The starting design is a 71-residue minibinder modelled against a histidine phosphatase family protein from Tsukamurella. It lays its fourth strand alongside a strand of the target, with neighboring strands and loops adding side-chain contacts.

Target sequence: MTVLALMRHGEAGMSIPDEVRPITENGRYQARRSAEWLAEQGLEPDHALVSFARRTVETFHATGLRCPMTATEELYECPGRRVLDEINGVPGDVPVLLVVAHFPGLPEAAAELDPRAELPGFSPGTVVLLDLDDGPATPGSGRLRAWFTP

Starting binder sequence: MEIPVDTTRVYTIKVVRPEGVIARTDALISRFRLLPTGWLQVLARDVRTGKRKIFMALDPAPLIVEPAKHQ

Folding the sequences together gives this model.
Amino acid sequence: MTVLALMRHGEAGMSIPDEVRPITENGRYQARRSAEWLAEQGLEPDHALVSFARRTVETFHATGLRCPMTATEELYECPGRRVLDEINGVPGDVPVLLVVAHFPGLPEAAAELDPRAELPGFSPGTVVLLDLDDGPATPGSGRLRAWFTP
Amino acid sequence: MEIPVDTTRVYTIKVVRPEGVIARTDALISRFRLLPTGWLQVLARDVRTGKRKIFMALDPAPLIVEPAKHQ
């Protein structure tokens, strides 16, 4: 059984091209607050899947989390189904899996996992926790546990 | 610090935790280095998808990088 944490990157600044947009100082603060909230929930991520963008990578580092991370182009501005595919690509049983990515793919993935859940608006830095059923992350296989918006 | 790699060779990259292998990719590696922050970093291109990936782990690294067995 896996606890899935879906985190939208912190507030981002302007830059060209889009992939190199940095997080702002407020974005750094948002990431730290969301990581503090995860710790308050008794959760320490074991692995992080991160979109291949400066803002998502910077968000992960701003959390101060020390788990291994994989950044991949597959998560960059992708739809929710692709987020689920990347989650399903993680071998074995990861007790706590963090995904740092984008709107709207993250709420799309959460809604597929738990269609009855009342989800937050996924503003920058928002983190949503789902309890996943054993086996593949498929539609209806998750249950919203909690969420926090920094 | 740069860690030497053969950029023409396919490697199997694994991230390993006490609970087992938690990430695995067959990839060409363009850079492998230990950053001043203590993070190990592998810049890779997945051979199945052609997409770029970055693997990072703190020292002591759970990161295994070995030549792929299927040549």

Binder residues Arg52, Ile54 and Met56 form backbone hydrogen bonds with target Glu73, Ala71 and Met69, respectively. The binder's Trp39 lies against target Phe60 and Arg66, and its Val15 against Pro68. Binder Arg17, Glu19 and Ile22 meet a second patch, formed by target Asp46, His47, Val94 and Pro95. All structures and binding effects described here are computed, not measured. Each design is made from and compared with the baseline, the best design so far.

Glu19→Asp, in a binder loop, is computed to be neutral. Glu19 rests against target Pro95 but also places a negative charge near target Asp46. The shorter aspartate makes no lasting contact, so relief of the repulsion may offset the lost packing. The baseline keeps Glu19.

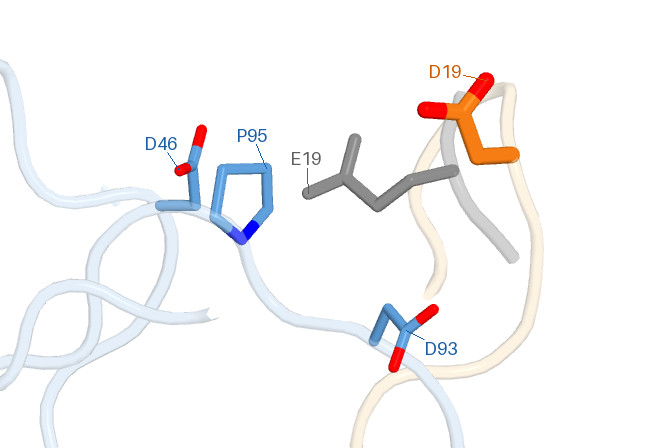
Glu19→Asp near target Asp46, Asp93 and Pro95, with the old side chain in gray, the new one in orange and target residues in blue. Here and below, any dashes link polar atoms that lie close in one sampled model; the discussion ignores those that don't recur across predictions.

Arg52→Glu, on the fourth strand, is computed to be strongly unfavorable. Arginine lies against target Phe52 and Glu73, holding the latter through a salt bridge and backbone hydrogen bonds. Glutamate retains only the Phe52 contact. Facing one acid with another probably pushes this end of the strand away, and the mutation is dropped.

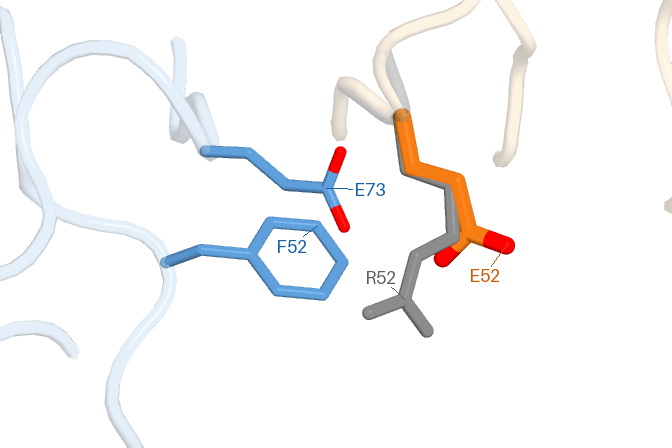
Arg52→Glu beside target Phe52 and Glu73.

Further along that strand, Met56→Tyr is computed to make little difference. Tyrosine preserves methionine's contacts with target His61 and Met69, including the backbone hydrogen bond to Met69, and also reaches Val57 in the target helix. The site appears to have room for an aromatic ring, but without a clear gain the baseline is unchanged.

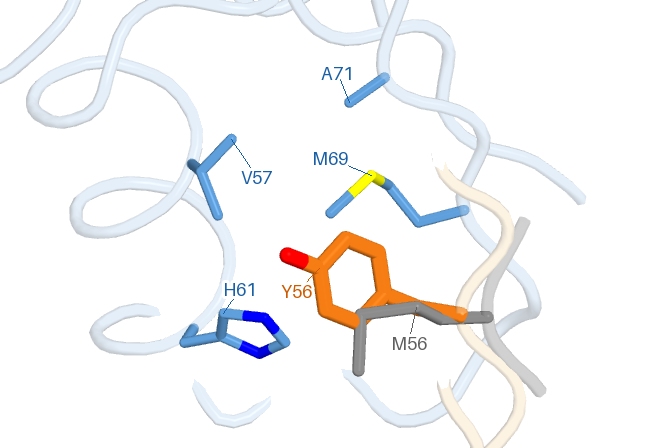
Met56→Tyr among target Val57, His61, Met69 and Ala71.

The loop mutation Leu58→Arg is computed to be unfavorable. Leucine sits against target Arg66, and arginine keeps that contact while bringing two positive charges together. Repulsion may add to the cost of giving up a nonpolar side chain. A new backbone hydrogen bond from binder Ile22 to target His47 does not compensate, and Leu58 stays.

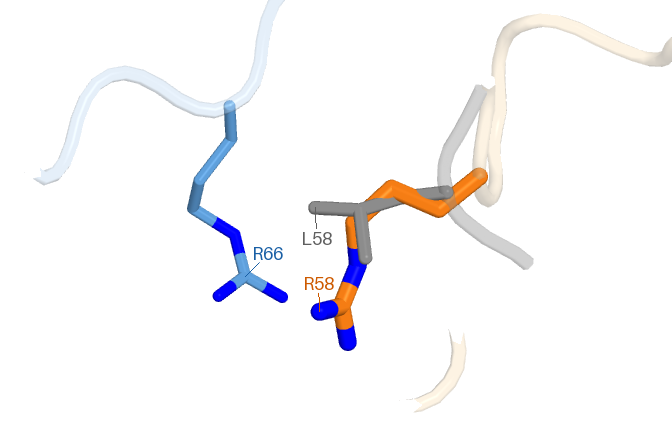
Leu58→Arg next to target Arg66.

A design combining Arg17→Gln, Lys53→Leu, Phe55→Trp and Ala57→Phe is computed to be strongly unfavorable. In the baseline, Arg17 on the first strand forms a salt bridge with target Asp46. On the fourth strand, Lys53 and Phe55 contact target Thr72 and Thr70, while Ala57 grazes Pro68. The mutant cannot be placed reliably on the target, so its contacts are unknown. Larger rings might crowd the paired strands, but no single mutation can be blamed, and none is kept.

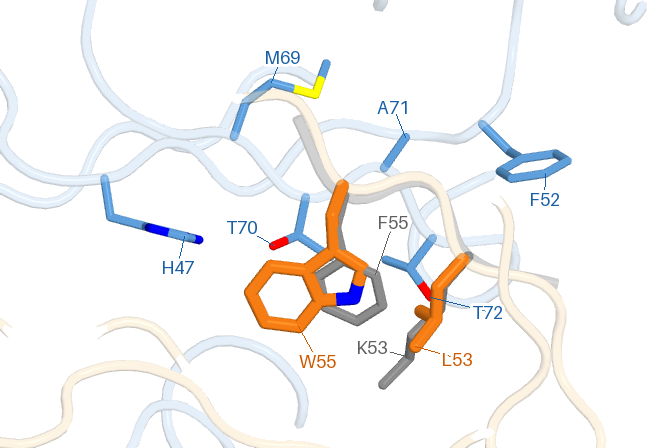
Lys53→Leu and Phe55→Trp with target His47, Phe52 and the stretch from Met69 to Thr72.

Arg52→Trp is computed to be highly unfavorable and is discarded. Tryptophan has no positive charge with which to replace arginine's salt bridge to target Glu73, and the prediction yields no dependable binding arrangement. A bulky, rigid ring seems a poor substitute here, even with the aromatic target Phe52 close by.

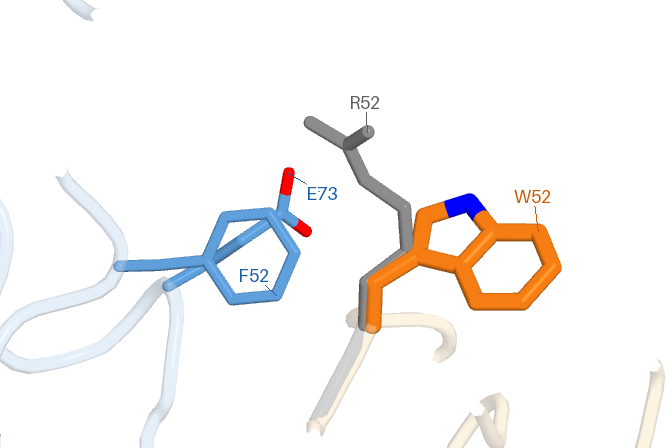
Arg52→Trp overlaid on the baseline's pose, with target Phe52 and Glu73.

At the same position, Arg52→Lys is computed to be unfavorable, though less so than glutamate or tryptophan. Lysine maintains the packing with target Phe52 and Glu73 and the backbone hydrogen bonds, yet the salt bridge disappears. Positive charge alone therefore seems insufficient: arginine's longer reach and broad guanidinium group probably suit the Glu73 carboxylate better. The baseline retains Arg52.

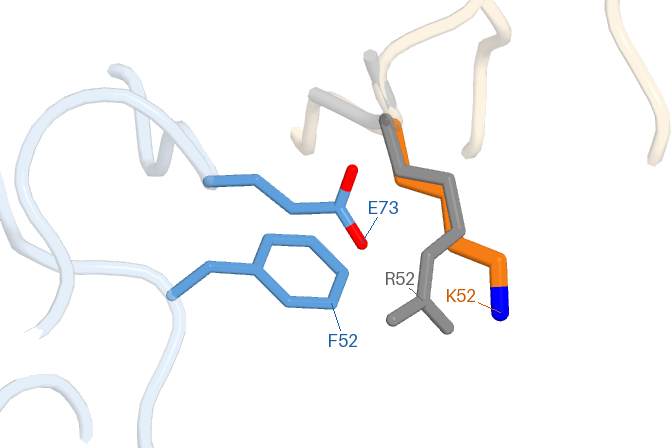
Arg52→Lys alongside target Phe52 and Glu73.

On the fifth strand, Glu66→Thr is computed to be neutral. Neither side chain makes a persistent contact with the target, consistent with a position outside the interface. The starting design remains the baseline.

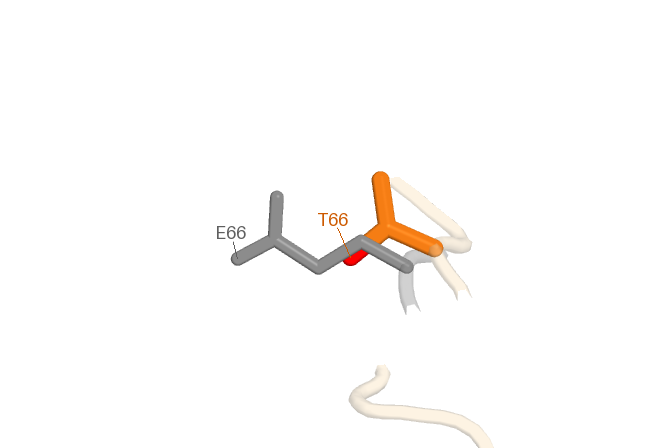
Glu66→Thr, with no target residue near enough to be drawn.

Val21→Tyr, on the second strand, is computed to be favorable. Valine only brushes the target loop at Pro91 and Gly92, and tyrosine likewise makes just a glancing contact with Pro91. Elsewhere, binder Arg17 loses its salt bridge to target Asp46. These contacts do not explain the gain. The Tyr21 design becomes the baseline.

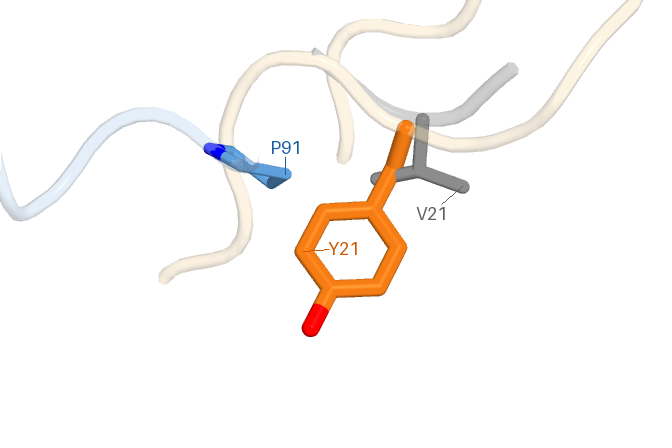
Val21→Tyr near target Pro91.

For the adjacent Ile22→Val, the computed effect is negligible. Valine is one carbon smaller but still lies against target His47 and Val94. The salt bridge between binder Arg17 and target Asp46 returns without a net benefit, suggesting that this pair is not decisive. Ile22 is retained.

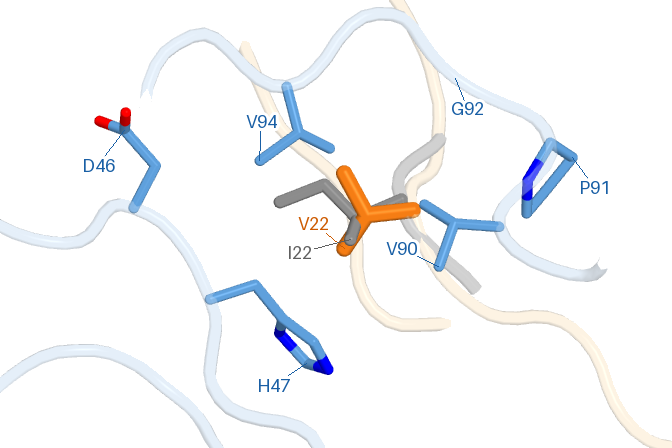
Ile22→Val with target Asp46, His47, Val90, Pro91, Gly92 and Val94.

A design combining Pro18→Leu, Glu19→Asp, Ala23→Gln and Met56→Phe is computed to be favorable. Whereas Pro18 has no stable contact, Leu18 lies against target Asp46, Cys67 and Pro68 and forms a backbone-to-backbone hydrogen bond with Asp46. Replacing proline frees a backbone amide and may let the loop settle closer. Glu19 only skims target Asp93 in the baseline, but Asp19 contacts Pro95 and Asp46, making a backbone hydrogen bond to the latter despite their like charges. Gln23 rests on target Pro91, whereas alanine scarcely reaches Thr70. Phe56 keeps methionine's contacts and adds target Val57.

The surrounding interface also shifts. Binder Arg17 now lies against target His47 and Val94 and hydrogen bonds to the backbone of Pro91, while binder Ile22, Lys53 and Pro62 lose their packing with target His47, Thr72 and Pro68, respectively. Glu19→Asp alone is neutral in the starting design, and the gain cannot be assigned to any one mutation. All four join Tyr21 in the new baseline.

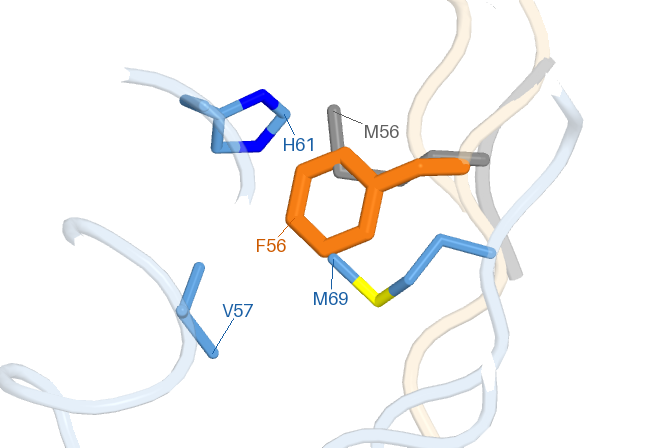
Met56→Phe among target Val57, His61 and Met69.

Tyr21→Ser is computed to be strongly unfavorable. In the current baseline, tyrosine lies against target Pro91 and Gly92, whereas serine makes only a faint contact with Val94. Binder Ile54 also loses its packing with target Phe52. Together with the earlier advantage over valine, this suggests that a broad ring covers the proline and glycine surface better than a small side chain. Tyr21 stays.

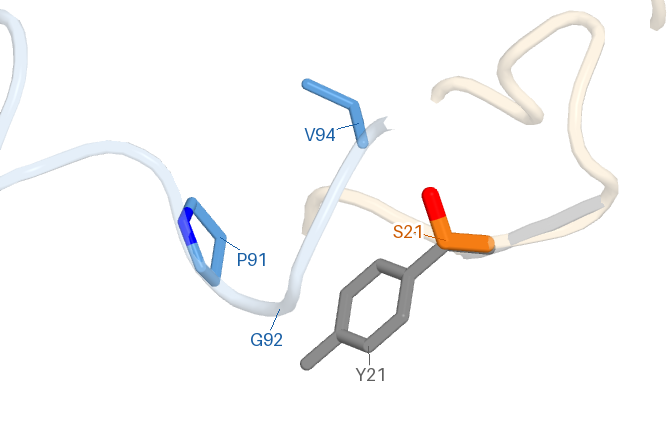
Tyr21→Ser beside target Pro91, Gly92 and Val94.

With Asp19→Ser, computed binding is essentially unchanged. Serine removes the like-charge pairing with target Asp46 and adds a hydrogen bond to it, keeping the backbone hydrogen bond and the Pro95 contact. Binder Leu18, however, gives up its packing and backbone bond with target Asp46 and meets Glu44 instead. Binder Arg17 trades target Val94 for Asp46 and gains a hydrogen bond to the Asp93 backbone. These changes plausibly cancel, and the baseline keeps Asp19.

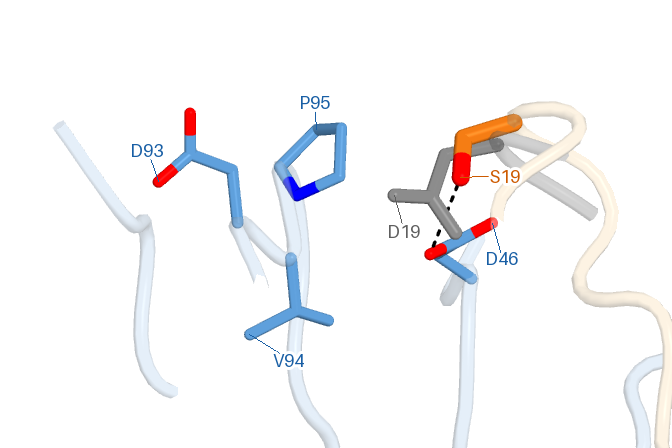
Asp19→Ser near target Asp46, Asp93, Val94 and Pro95.

Arg52→His is computed to be unfavorable by a wide margin. Histidine still touches target Glu73 but loses the salt bridge, the backbone hydrogen bonds and the Phe52 contact. It is shorter than arginine and mostly uncharged at neutral pH, which fits the inference that this site needs both reach and positive charge. The mutation is not adopted.

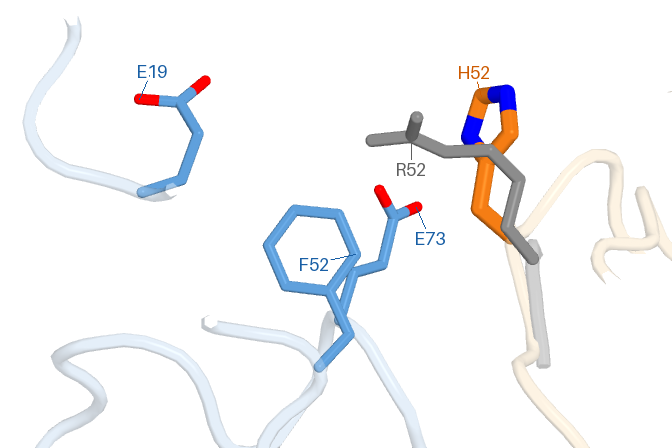
Arg52→His with the target's Glu19, Phe52 and Glu73.

In the loop after the fourth strand, Pro62→Lys is computed to be favorable. Proline has no sustained target contact in this baseline, and lysine only grazes target Pro68. Meanwhile, binder Lys53 and Ala61 lose contacts with target Thr70 and Pro68. The contacts leave the improvement unexplained, although altered loop flexibility or charge could contribute. Lys62 is carried into the baseline.

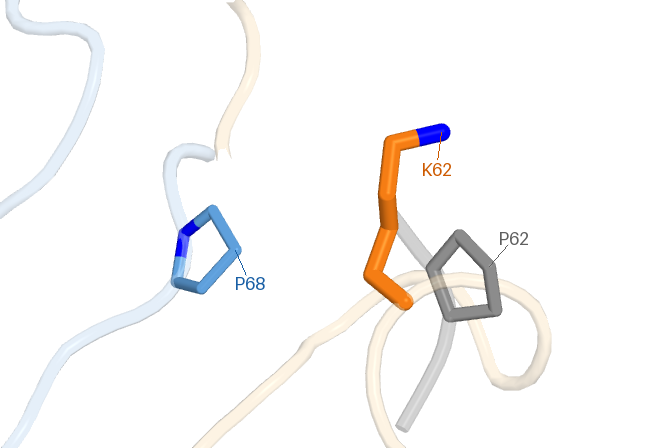
Pro62→Lys near target Pro68.

Leu58→Glu is computed to be unfavorable. Glutamate replaces leucine's packing against target Arg66 with a salt bridge, and binder Lys53 regains its contact with target Thr70. Since both a positive and a negative replacement fare worse, nonpolar contact with the Arg66 side chain probably matters more than matching its charge. A salt bridge may not repay the cost of stripping water from the charged groups. Leu58 is kept.

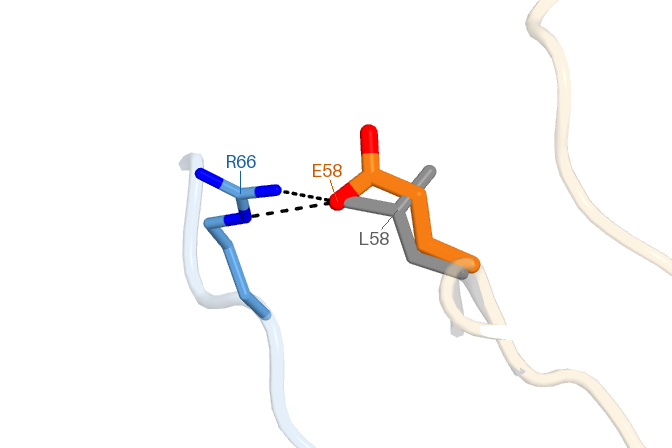
Leu58→Glu next to target Arg66.

The best design overall carries Pro18→Leu, Glu19→Asp, Val21→Tyr, Ala23→Gln, Met56→Phe and Pro62→Lys. It is computed to be far more favorable than the starting design, and its interface is predicted with confidence.

Final binder sequence: MEIPVDTTRVYTIKVVRLDGYIQRTDALISRFRLLPTGWLQVLARDVRTGKRKIFFALDPAKLIVEPAKHQ

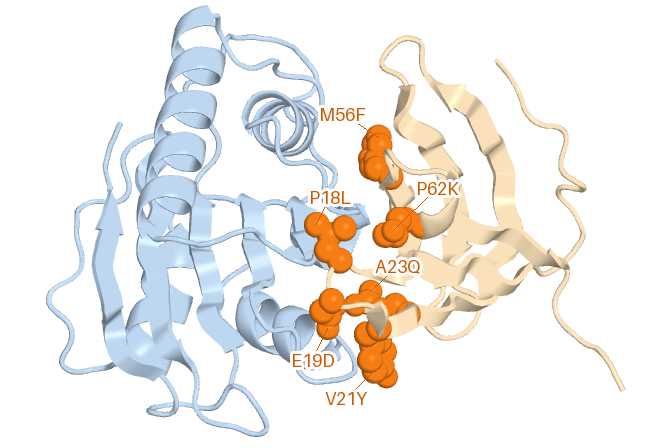
The whole final complex, with the target in pale blue, the binder in pale orange and side chains that differ from the start as orange spheres.

Against this target, the predictions favor a binder strand whose backbone pairs with target Glu73, Ala71 and Met69 through positions 52, 54 and 56. The clearest side-chain preferences are arginine at binder position 52, to bridge to target Glu73 and lie against Phe52; tyrosine at 21, to cover target Pro91 and Gly92; and nonpolar leucine at 58, against target Arg66. Binder position 56 accepts methionine or an aromatic ring near target His61 and Met69. Binder Val15, Trp39, Lys51 and Phe55 supply further contacts, including a salt bridge from Lys51 to target Glu74, though none is tested alone.

The predictions also favor binder Leu18, Asp19, Gln23 and Phe56 as a group, with the loop backbone engaging target Asp46, and lysine over proline at 62 for reasons that remain unclear. Binder positions 19, 22 and 66 tolerate the substitutions tried. The changes to avoid are replacing Arg52, even with lysine, shrinking Tyr21 to serine, placing either charge at 58, and combining Gln17 with Leu53, Trp55 and Phe57.